The target is the putative divalent cation tolerance protein from Trypanosoma.

Target sequence: MFSVCYVTTPTSEVAREISRILVSSNKAACVNIVPSVTSVYRWEGQLCEEQECLMMIKTRTELLQEVIDSVKKNHPYSTPEVVSVPISSGSEEYLKWVEENTMPTSSNNNSGCSCR

Starting antibody Fv: VH: EVQLVESGGGLVQPGGSLRLSCAASGFNLKWHAMNWVRQAPGKGLEWVGEISSVLDGSTTHYAESVKGRFTISRDDSKNSLYLQMNSLKTEDTAVYYCARYENIGHRQNFKSYSLDPWGQGTTVTVSS VL: DIVMTQTPLSLSVTPGQPASISCKSSQSLLYDNGKNGLNWVLQKPGQSPQRLIYEASKRASGVPDRFSGSGSGTDFTLKISRVEAEDVGVYYCMQTLTPPTFGQGTKLEIK

A model of the two together, with the target as the first chain:
């Protein structure tokens, strides 16, 4: 099963850094960064607008908690926006590529034999 | 979990220098304002200085008692905070803590702050 | 600088009894958003400071509900409904509207 995880960041600098961390650790296969979105919301009775960046993170659904944890560690907000939706369908080759590029980064702890 | 660990404390003579380190783990230090707070033996907590986040320009501010003698810096590649202490005086004798100035607010427009986490401290003794 | 004044500076309490600590600031600690930049920090013997209460009344994670904070503007109170032996230490109020400043501390001891 596969998911897209959406994260807003205050700047593209934050988005790029989190993306590098997720991809280099194989927690996500790909992150698209939408450089400018307008966030409109109500906070304590006031209508607010601000410009942010949006990350679209493609990964296996079973890795979502690891993605959420990594985003929280590397985000400037104490309660960052991290939500996900399942990918209901997609091209078979692309989804296989996502699976192949989100494998754990270490095999030594998962070896059941004396492997070198 | 989020953690701060200070090091570099020790015994130094008046007029000497010492460099303290604060290693952060579990969070990206550069996105947060960071503070040094000290506690003289048997005394209360005293703010020493701060460095703002990269997003706020990495500006520094100091208590009057240390201005001109102490310098705060950050090394983002090591996720570490530093306090360079020069021209040390006996009244600088204290346990030194680093602490994160956490933005508790939901977004940048609705800021509310607290200090969390605190490190475990490193002891500086300035004595002849 | 915002001056923080705590009373009492020392408190000796029988286990199971309530305790109350007052903190007054020299100017309002209200942010523009209506939250108070008032924090309570506990330093247990031999330990580093730890966050207890933030935004005047919100308990930090893992803090028992026998601790409560109240107040707004310039006058704040920390209450412990039933003091336990593990509550001994020094309690500081701290403002975070500007660079942090601290009250003098209140030493809590068990009778």
């Amino acid at each position: 099963m596969f998911s897209v995880c959406y994260v807003t960041t205050p700047t593209s600098e934050v988005a790029r850094e989190i993306s590098r961390i997720l991809v280099s650790s194989n927690k996500a296969a790909c992150v698209n960064i939408v450089p400018s979105v307008t966030s409109v919301y109500r906070w304590e009775g006031q209508l607010c607008e601000e410009q942010e960046c949006l990350m679209m993170i493609k990964t296996r659904t079973e890795l979502l908690q690891e993605v959420i944890d990594s985003v929280k560690k590397n985000h400037p907000y104490s309660t960052p926006e991290v939500v996900s939706v399942p990918i209901s369908s997609g091209s078979e080759e692309y989804l296989k590529w996502v699976e192949e590029n989100t494998m754990p980064t270490s095999s030594n702890n998962n070896s059941g034999c004396s492997c070198r | 979990e989020v953690q701060l660990v200070e090091s570099g404390g020790g015994l130094v003579q008046p007029g000497g220098s010492l460099r303290l380190s604060c290693a952060a783990s579990g969070f990206n230090l550069k996105w947060h304002a960071m503070n040094w707070v000290r506690q003289a033996p048997g005394k209360g907590l005293e703010w020493v200085g701060e460095i703002s986040s990269v997003l706020d320009g990495s500006t520094t501010h100091y208590a009057e008692s240390v201005k001109g003698r102490f310098t705060i810096s950050r090394d983002d590649s090591k996720n570490s905070l530093y306090l360079q202490m020069n021209s040390l005086k006996t009244e600088d004798t204290a346990v030194y803590y680093c602490a994160r100035y956490e933005n508790i607010g939901h977004r940048q427009n609705f800021k509310s702050y607290s200090l969390d986490p605190w490190g475990q401290g490193t002891t500086v003794t300035v004595s002849s | 600088d915002i001056v923080m004044t705590q009373t009492p500076l020392s408190l000796s309490v029988t286990p199971g009894q309530p305790a109350s600590i007052s903190c007054k600031s020299s100017q309002s600690l209200l942010y523009d958003n209506g939250k108070n930049g008032l924090n309570w920090v506990l330093q247990k013997p031999g330990q580093s400071p730890q966050r207890l209460i933030y935004e005047a009344s919100k308990r930090a994670s893992g803090v028992p509900d026998r601790f409560s904070g109240s107040g707004s503007g310039t006058d704040f109170t920390l209450k412990i409904s039933r003091v336990e032996a593990e509550d001994v230490g020094v309690y500081y109020c701290m403002q975070t509207l500007t660079p942090p400043t601290f009250g003098q501390g209140t030493k809590l001891e068990i009778k």

All structures and mutation effects described here were computed, not measured. Numbering is sequential along each chain, with H: and L: marking the antibody's heavy and light chains and target residues left unprefixed.

## Trial 1: Two heavy-chain loops

The first trial combined H:G26H/H:W31P in CDR-H1 with H:N103Y/H:F110V in CDR-H3. H:W31 lay against E13, V14, E17 and P76 and hydrogen-bonded to the N74 backbone, while H:F110 rested on Y41, W43 and C48. H:G26 only grazed K73, as H:N103 did S78.

The prediction placed this variant below the starting design, which was retained. No reliable pose emerged. Trading a broad indole ring for proline may have removed an anchor, but no single mutation could be blamed.

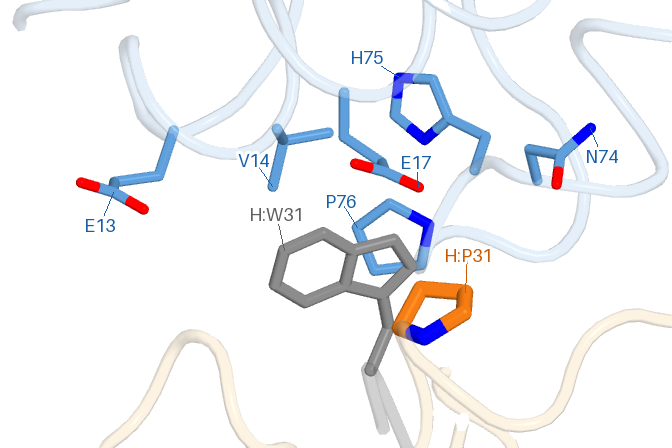
H:W31P near E13, V14, E17 and P76, with the old side chain in gray, the new one in orange and target residues in blue. Dashes in these pictures mark polar contacts in a single prediction; the text follows the consensus of the predictions, so the two can differ.

## Trial 2: An amide at H:110

H:F110N replaced the phenyl ring that touched Y41, W43 and C48 with a small polar amide.

Swapped into the starting design, it boosted predicted binding and was carried forward. H:N110 kept only the W43 contact. Nearby, H:Q108 gained a backbone hydrogen bond to E50, and H:R107 lost its salt bridge to that residue. The smaller side chain may have let the loop settle differently.

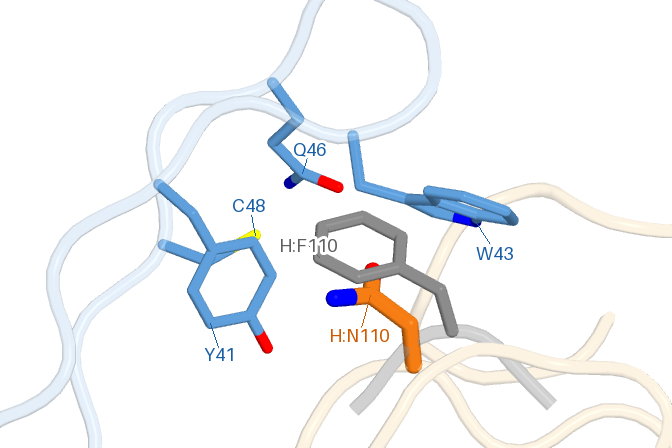
H:F110N beside Y41, W43, Q46 and C48.

## Trial 3: CDR-H3 and CDR-L1

Before H:E102K/H:H106L/L:K35L, H:E102 brushed S78, H:H106 lay against Y41 and W43, and L:K35 formed a salt bridge with E44.

In predicted binding, the variant outperformed the best design so far, and all three mutations were kept. H:K102 still only brushed S78, H:L106 rested on Y41, and L:L35 met W43 and E44. Packing also appeared between L:N33 and W43, H:N110 and Y41, and H:R107 and S39, while hydrogen bonds from H:R107 to S39 and from H:N109 to E49 and E50 disappeared. Better coverage of the target's aromatic rings may have outweighed the lost polar bonds, though the mutations were not separated.

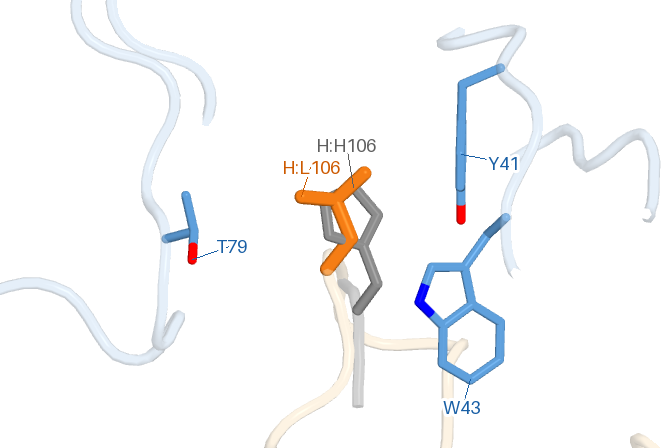
H:H106L with Y41, W43 and T79.

## Trial 4: Histidine at H:107

H:R107H changed an arginine that lay along S39, Y41, E50, E52 and Y77 and formed salt bridges with E52 and E81.

The modelled grip on the target loosened sharply, and the mutation was dropped. Histidine touched Y41 and E50 and hydrogen-bonded to E52, but both salt bridges vanished, as did light-chain packing on W43. Shorter and mostly uncharged, histidine probably could not satisfy this cluster of glutamates.

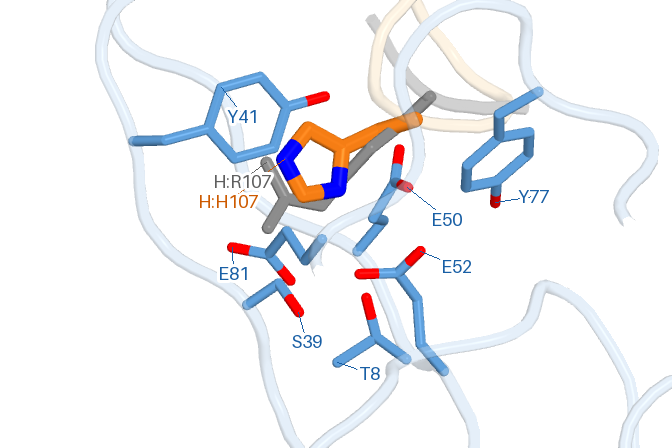
H:R107H among Y41, E50, E52, Y77 and E81.

## Trial 5: Valine at H:112

H:S112V put a branched, nonpolar side chain in place of a serine that just reached W43.

The calculation placed it level with the best design so far, so serine stayed. Valine did sit more fully against W43, showing that added contact need not bring a predicted gain.

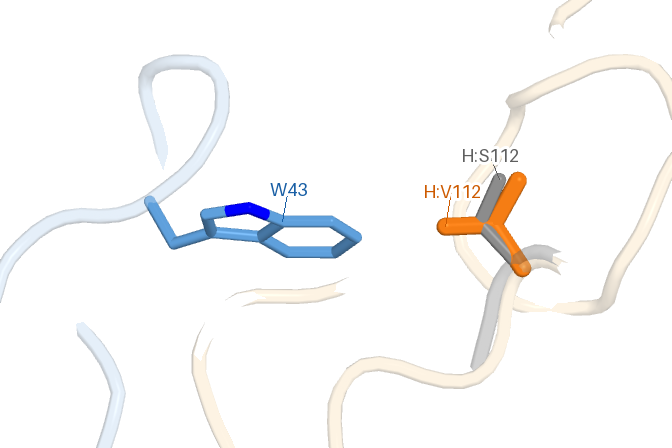
H:S112V next to W43.

## Trial 6: Leucine at H:101

H:Y101L altered a CDR-H3 tyrosine that had no consistent contact with the target.

The swap left expected binding essentially unaltered and was not adopted here. Leucine made no lasting contact either, suggesting that the interface did not depend on this ring.

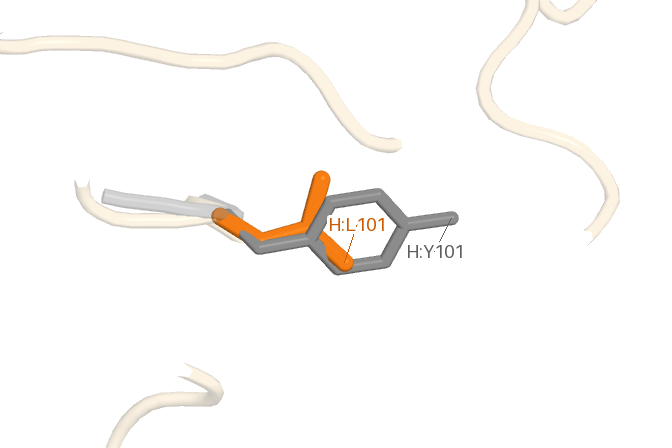
H:Y101L, with no target residue near enough to be drawn.

## Trial 7: Three hydrophobic substitutions

H:N28L/H:R107W/H:N110L replaced three polar residues. H:N28 hydrogen-bonded to E17 and the K73 backbone and touched N74. H:R107 paired with E52 and E81, while H:N110 now hydrogen-bonded to Y41 and lay against both Y41 and W43.

The variant's computed binding fell far short of the best design so far, and it was discarded. The leucines kept the packing but lost the hydrogen bonds. Tryptophan contacted S39, Y41, E50, E52 and E81 without any salt bridge. Filling this acidic site without balancing its charge was a likely cost, although the leucines may have contributed.

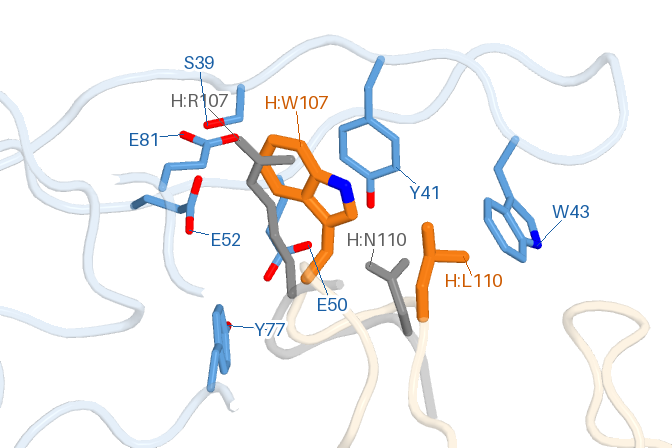
H:R107W/H:N110L with Y41, W43, E50, E52 and E81.

## Trial 8: Leucine at H:107

H:R107L placed a compact hydrocarbon side chain where arginine ran past Y41 and Y77 to reach E52 and E81.

The predicted grip weakened greatly, and arginine was retained. The complex could not be modelled with confidence, so the new contacts were unknown. As with histidine, this single mutation suggested that the site needed arginine's charge and reach.

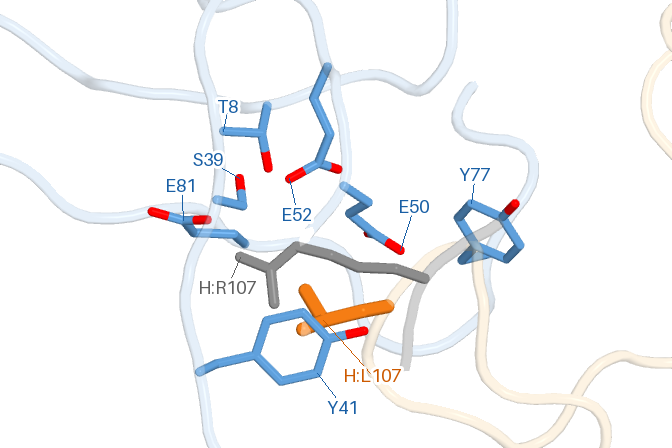
H:R107L amid Y41, E50, E52, Y77 and E81.

## Trial 9: Mutations across three loops

H:F27L/H:I104L/H:R107E/L:K58G changed two marginal contacts, H:F27 with K73 and H:I104 with S78. It also replaced two salt-bridging residues, H:R107 at E52 and E81 and L:K58 at E44.

The prediction put the variant far below the best design so far, and none of it was kept. There was no trustworthy pose to inspect. Glutamate at H:107 would probably be repelled by the target's glutamates, and removing L:K58 may have added to the cost.

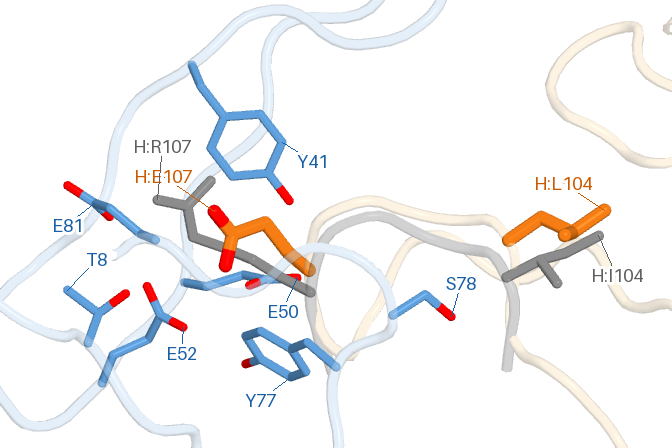
H:R107E/H:I104L near E50, E52, Y77, S78 and E81.

## Trial 10: Two mutations in each chain

In H:K102E/H:S112V/L:L35N/L:A60F, the outgoing H:K102 and H:S112 lightly touched S78 and W43, respectively. L:L35 lay against W43 and E44, and L:A60 had no regular partner on the target.

Introduced together, the mutations made little difference to predicted binding and were set aside. H:E102 settled against S78, H:V112 against W43, and L:N35 hydrogen-bonded to E44, while L:F60 stayed unengaged. H:Q108 gained contact with Y77, but H:N103 lost its backbone hydrogen bond to S78 and L:N33 left W43. These gains and losses may have cancelled.

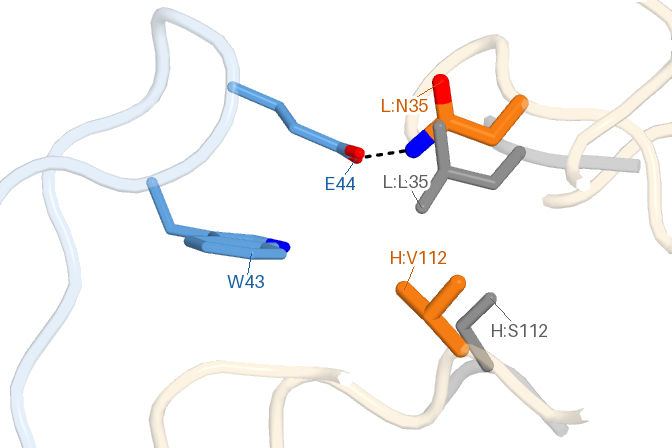
L:L35N/H:S112V around W43 and E44.

## Trial 11: Four positions in CDR-H3

Next came H:Y101L/H:I104L/H:Q108L/H:N109S. H:Q108 touched P10 and made a backbone hydrogen bond to E50, on which H:N109 also rested. H:I104 skimmed S78, and H:Y101 had no stable contact.

The variant surpassed the best design so far in modelled binding, and all four mutations were carried forward. H:L108 nestled against P10, P76 and Y77, and H:S109 hydrogen-bonded to E50. H:S112 gained packing on W43 and H:R107 lost it on S39, while contacts at H:101 and H:104 were unchanged. Leucine plausibly suited the nonpolar proline and tyrosine rings, and the serine hydroxyl the carboxylate, but neither was tested alone.

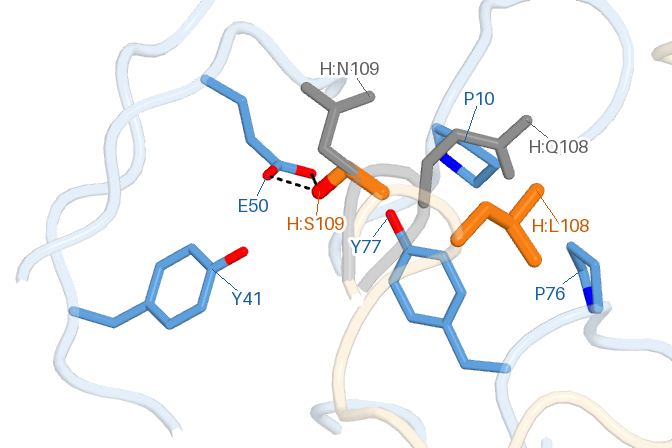
H:Q108L/H:N109S with P10, E50, P76 and Y77.

## Trial 12: CDR-H1 and H:108

H:G26N/H:F27H/H:L108H changed two residues at the fringe of K73, along with the leucine lying on P10, P76 and Y77.

The computed hold on the target loosened, and the variant was dropped. H:N26 and H:H27 remained marginal. H:H108 made a backbone hydrogen bond to E50 but gave up the leucine's packing, and H:S112 lost its packing on W43. This was consistent with a preference for a nonpolar side chain at H:108, without proving it.

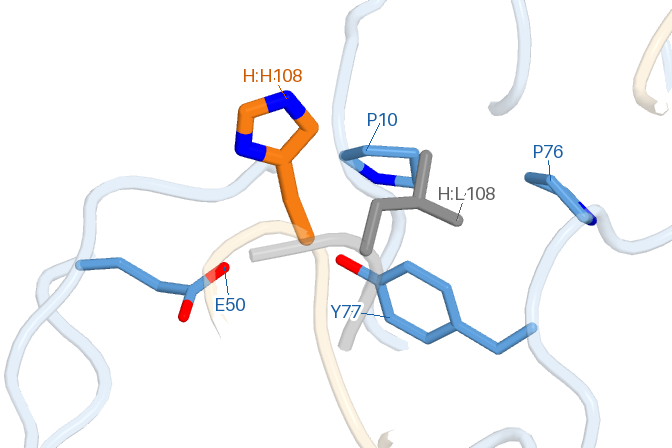
H:L108H beside P10, E50, P76 and Y77.

## Trial 13: Alanine at H:54

H:V54A trimmed a CDR-H2 valine that made no persistent contact with the target.

It came out about even with the best design so far in predicted binding, and valine stayed. Alanine likewise found no partner, so there was probably little to gain or lose.

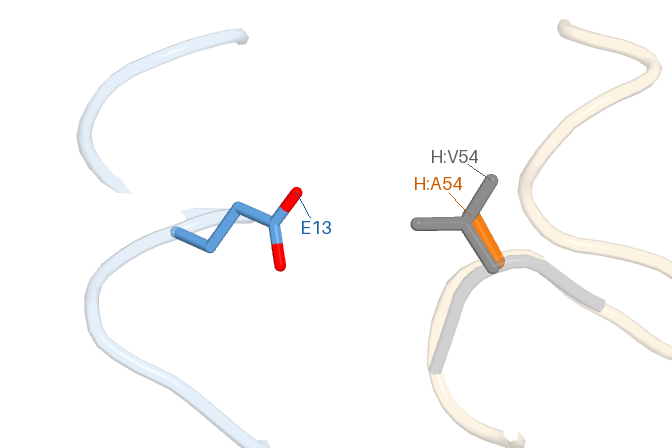
H:V54A near E13.

## Trial 14: Side-chain size in CDR-H2 and CDR-H3

H:V54Y/H:G105V/H:S112G enlarged two residues and shrank a third. H:V54 was unengaged, H:G105 grazed W43 and S78, and H:S112 rested on W43.

Together they severely impaired predicted binding and were rejected. H:Y54 lay against E13 and hydrogen-bonded to it, and H:V105 met W43, but H:G112, L:N33 and L:L35 no longer packed on that tryptophan. Valine may have crowded the W43 site, or moving a glycine may have changed the loop's shape; the contacts did not settle the cause.

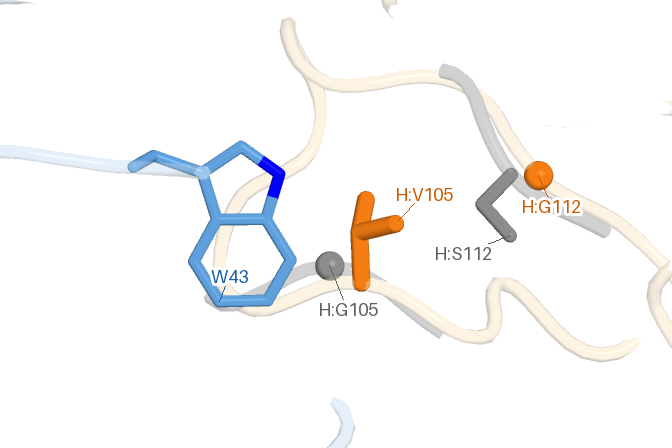
H:G105V/H:S112G next to W43.

## Trial 15: A lysine and two isoleucines

H:N28K/H:R107I/H:N110I revisited three positions. H:N28 hydrogen-bonded to E17 and the K73 backbone, H:R107 paired with E52 and E81, and H:N110 hydrogen-bonded to Y41 while also touching W43.

In expected binding, the variant trailed the best design so far by a wide margin and was not kept. H:K28 gained a salt bridge with E17. The isoleucines preserved much of the packing but lost the salt bridges at H:107 and the hydrogen bond at H:110. Neighboring contacts with P76 and W43 also lapsed. A new charge pair elsewhere apparently could not make up for these losses.

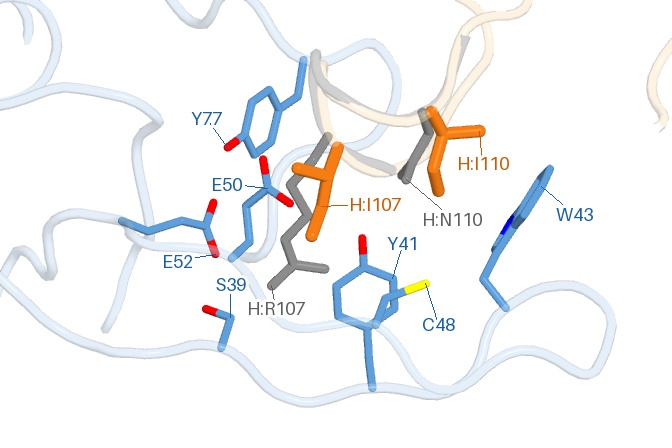
H:R107I/H:N110I with Y41, W43, E50, E52 and Y77.

## The final design and what the predictions favored

The best design overall came from trial 11 and was predicted to bind far better than the start. It carried H:Y101L/H:E102K/H:I104L/H:H106L/H:Q108L/H:N109S/H:F110N/L:K35L.

Final sequence: VH: EVQLVESGGGLVQPGGSLRLSCAASGFNLKWHAMNWVRQAPGKGLEWVGEISSVLDGSTTHYAESVKGRFTISRDDSKNSLYLQMNSLKTEDTAVYYCARLKNLGLRLSNKSYSLDPWGQGTTVTVSS VL: DIVMTQTPLSLSVTPGQPASISCKSSQSLLYDNGLNGLNWVLQKPGQSPQRLIYEASKRASGVPDRFSGSGSGTDFTLKISRVEAEDVGVYYCMQTLTPPTFGQGTKLEIK

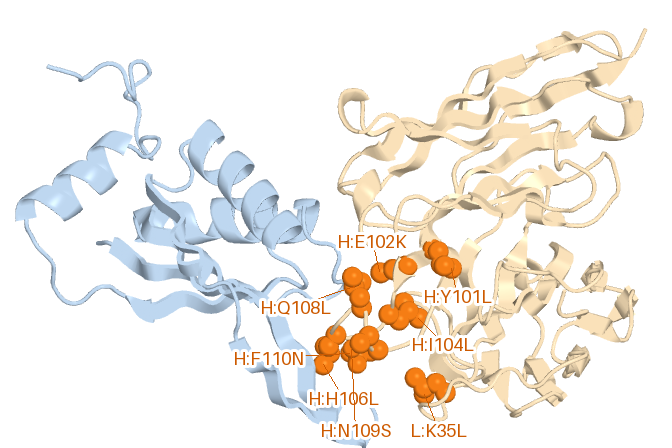
The whole final complex, with the target in pale blue, the antibody in pale orange and side chains that differ from the start as orange spheres.

Above all, the predictions favored arginine at H:107, long enough to lie along Y41 and Y77 and positively charged to pair with E52 and E81. Beside it, they favored asparagine over phenylalanine at H:110, the only gain traced to a single mutation. Grouped mutations supported leucine at H:108 against P10, P76 and Y77, a small hydrogen-bond donor at H:109 for E50, and leucines at H:106 and L:35, both against W43 in the final design.

The confidently modelled final interface also relied on H:W31, H:H32 and H:L55 covering the patch around V14 and P76, on polar bonds from H:N28 and H:K30 to E17, and on the salt bridge from L:K58 to E44. None of these was tested alone.

The predictions argued most strongly against replacing H:R107, since every variant that did so fared far worse. More tentatively, they disfavored proline at H:31, histidine at H:108 and disturbing the residues gathered around W43. Trimming side chains that did not touch the target, as at H:54 and H:101, offered no predicted benefit by itself.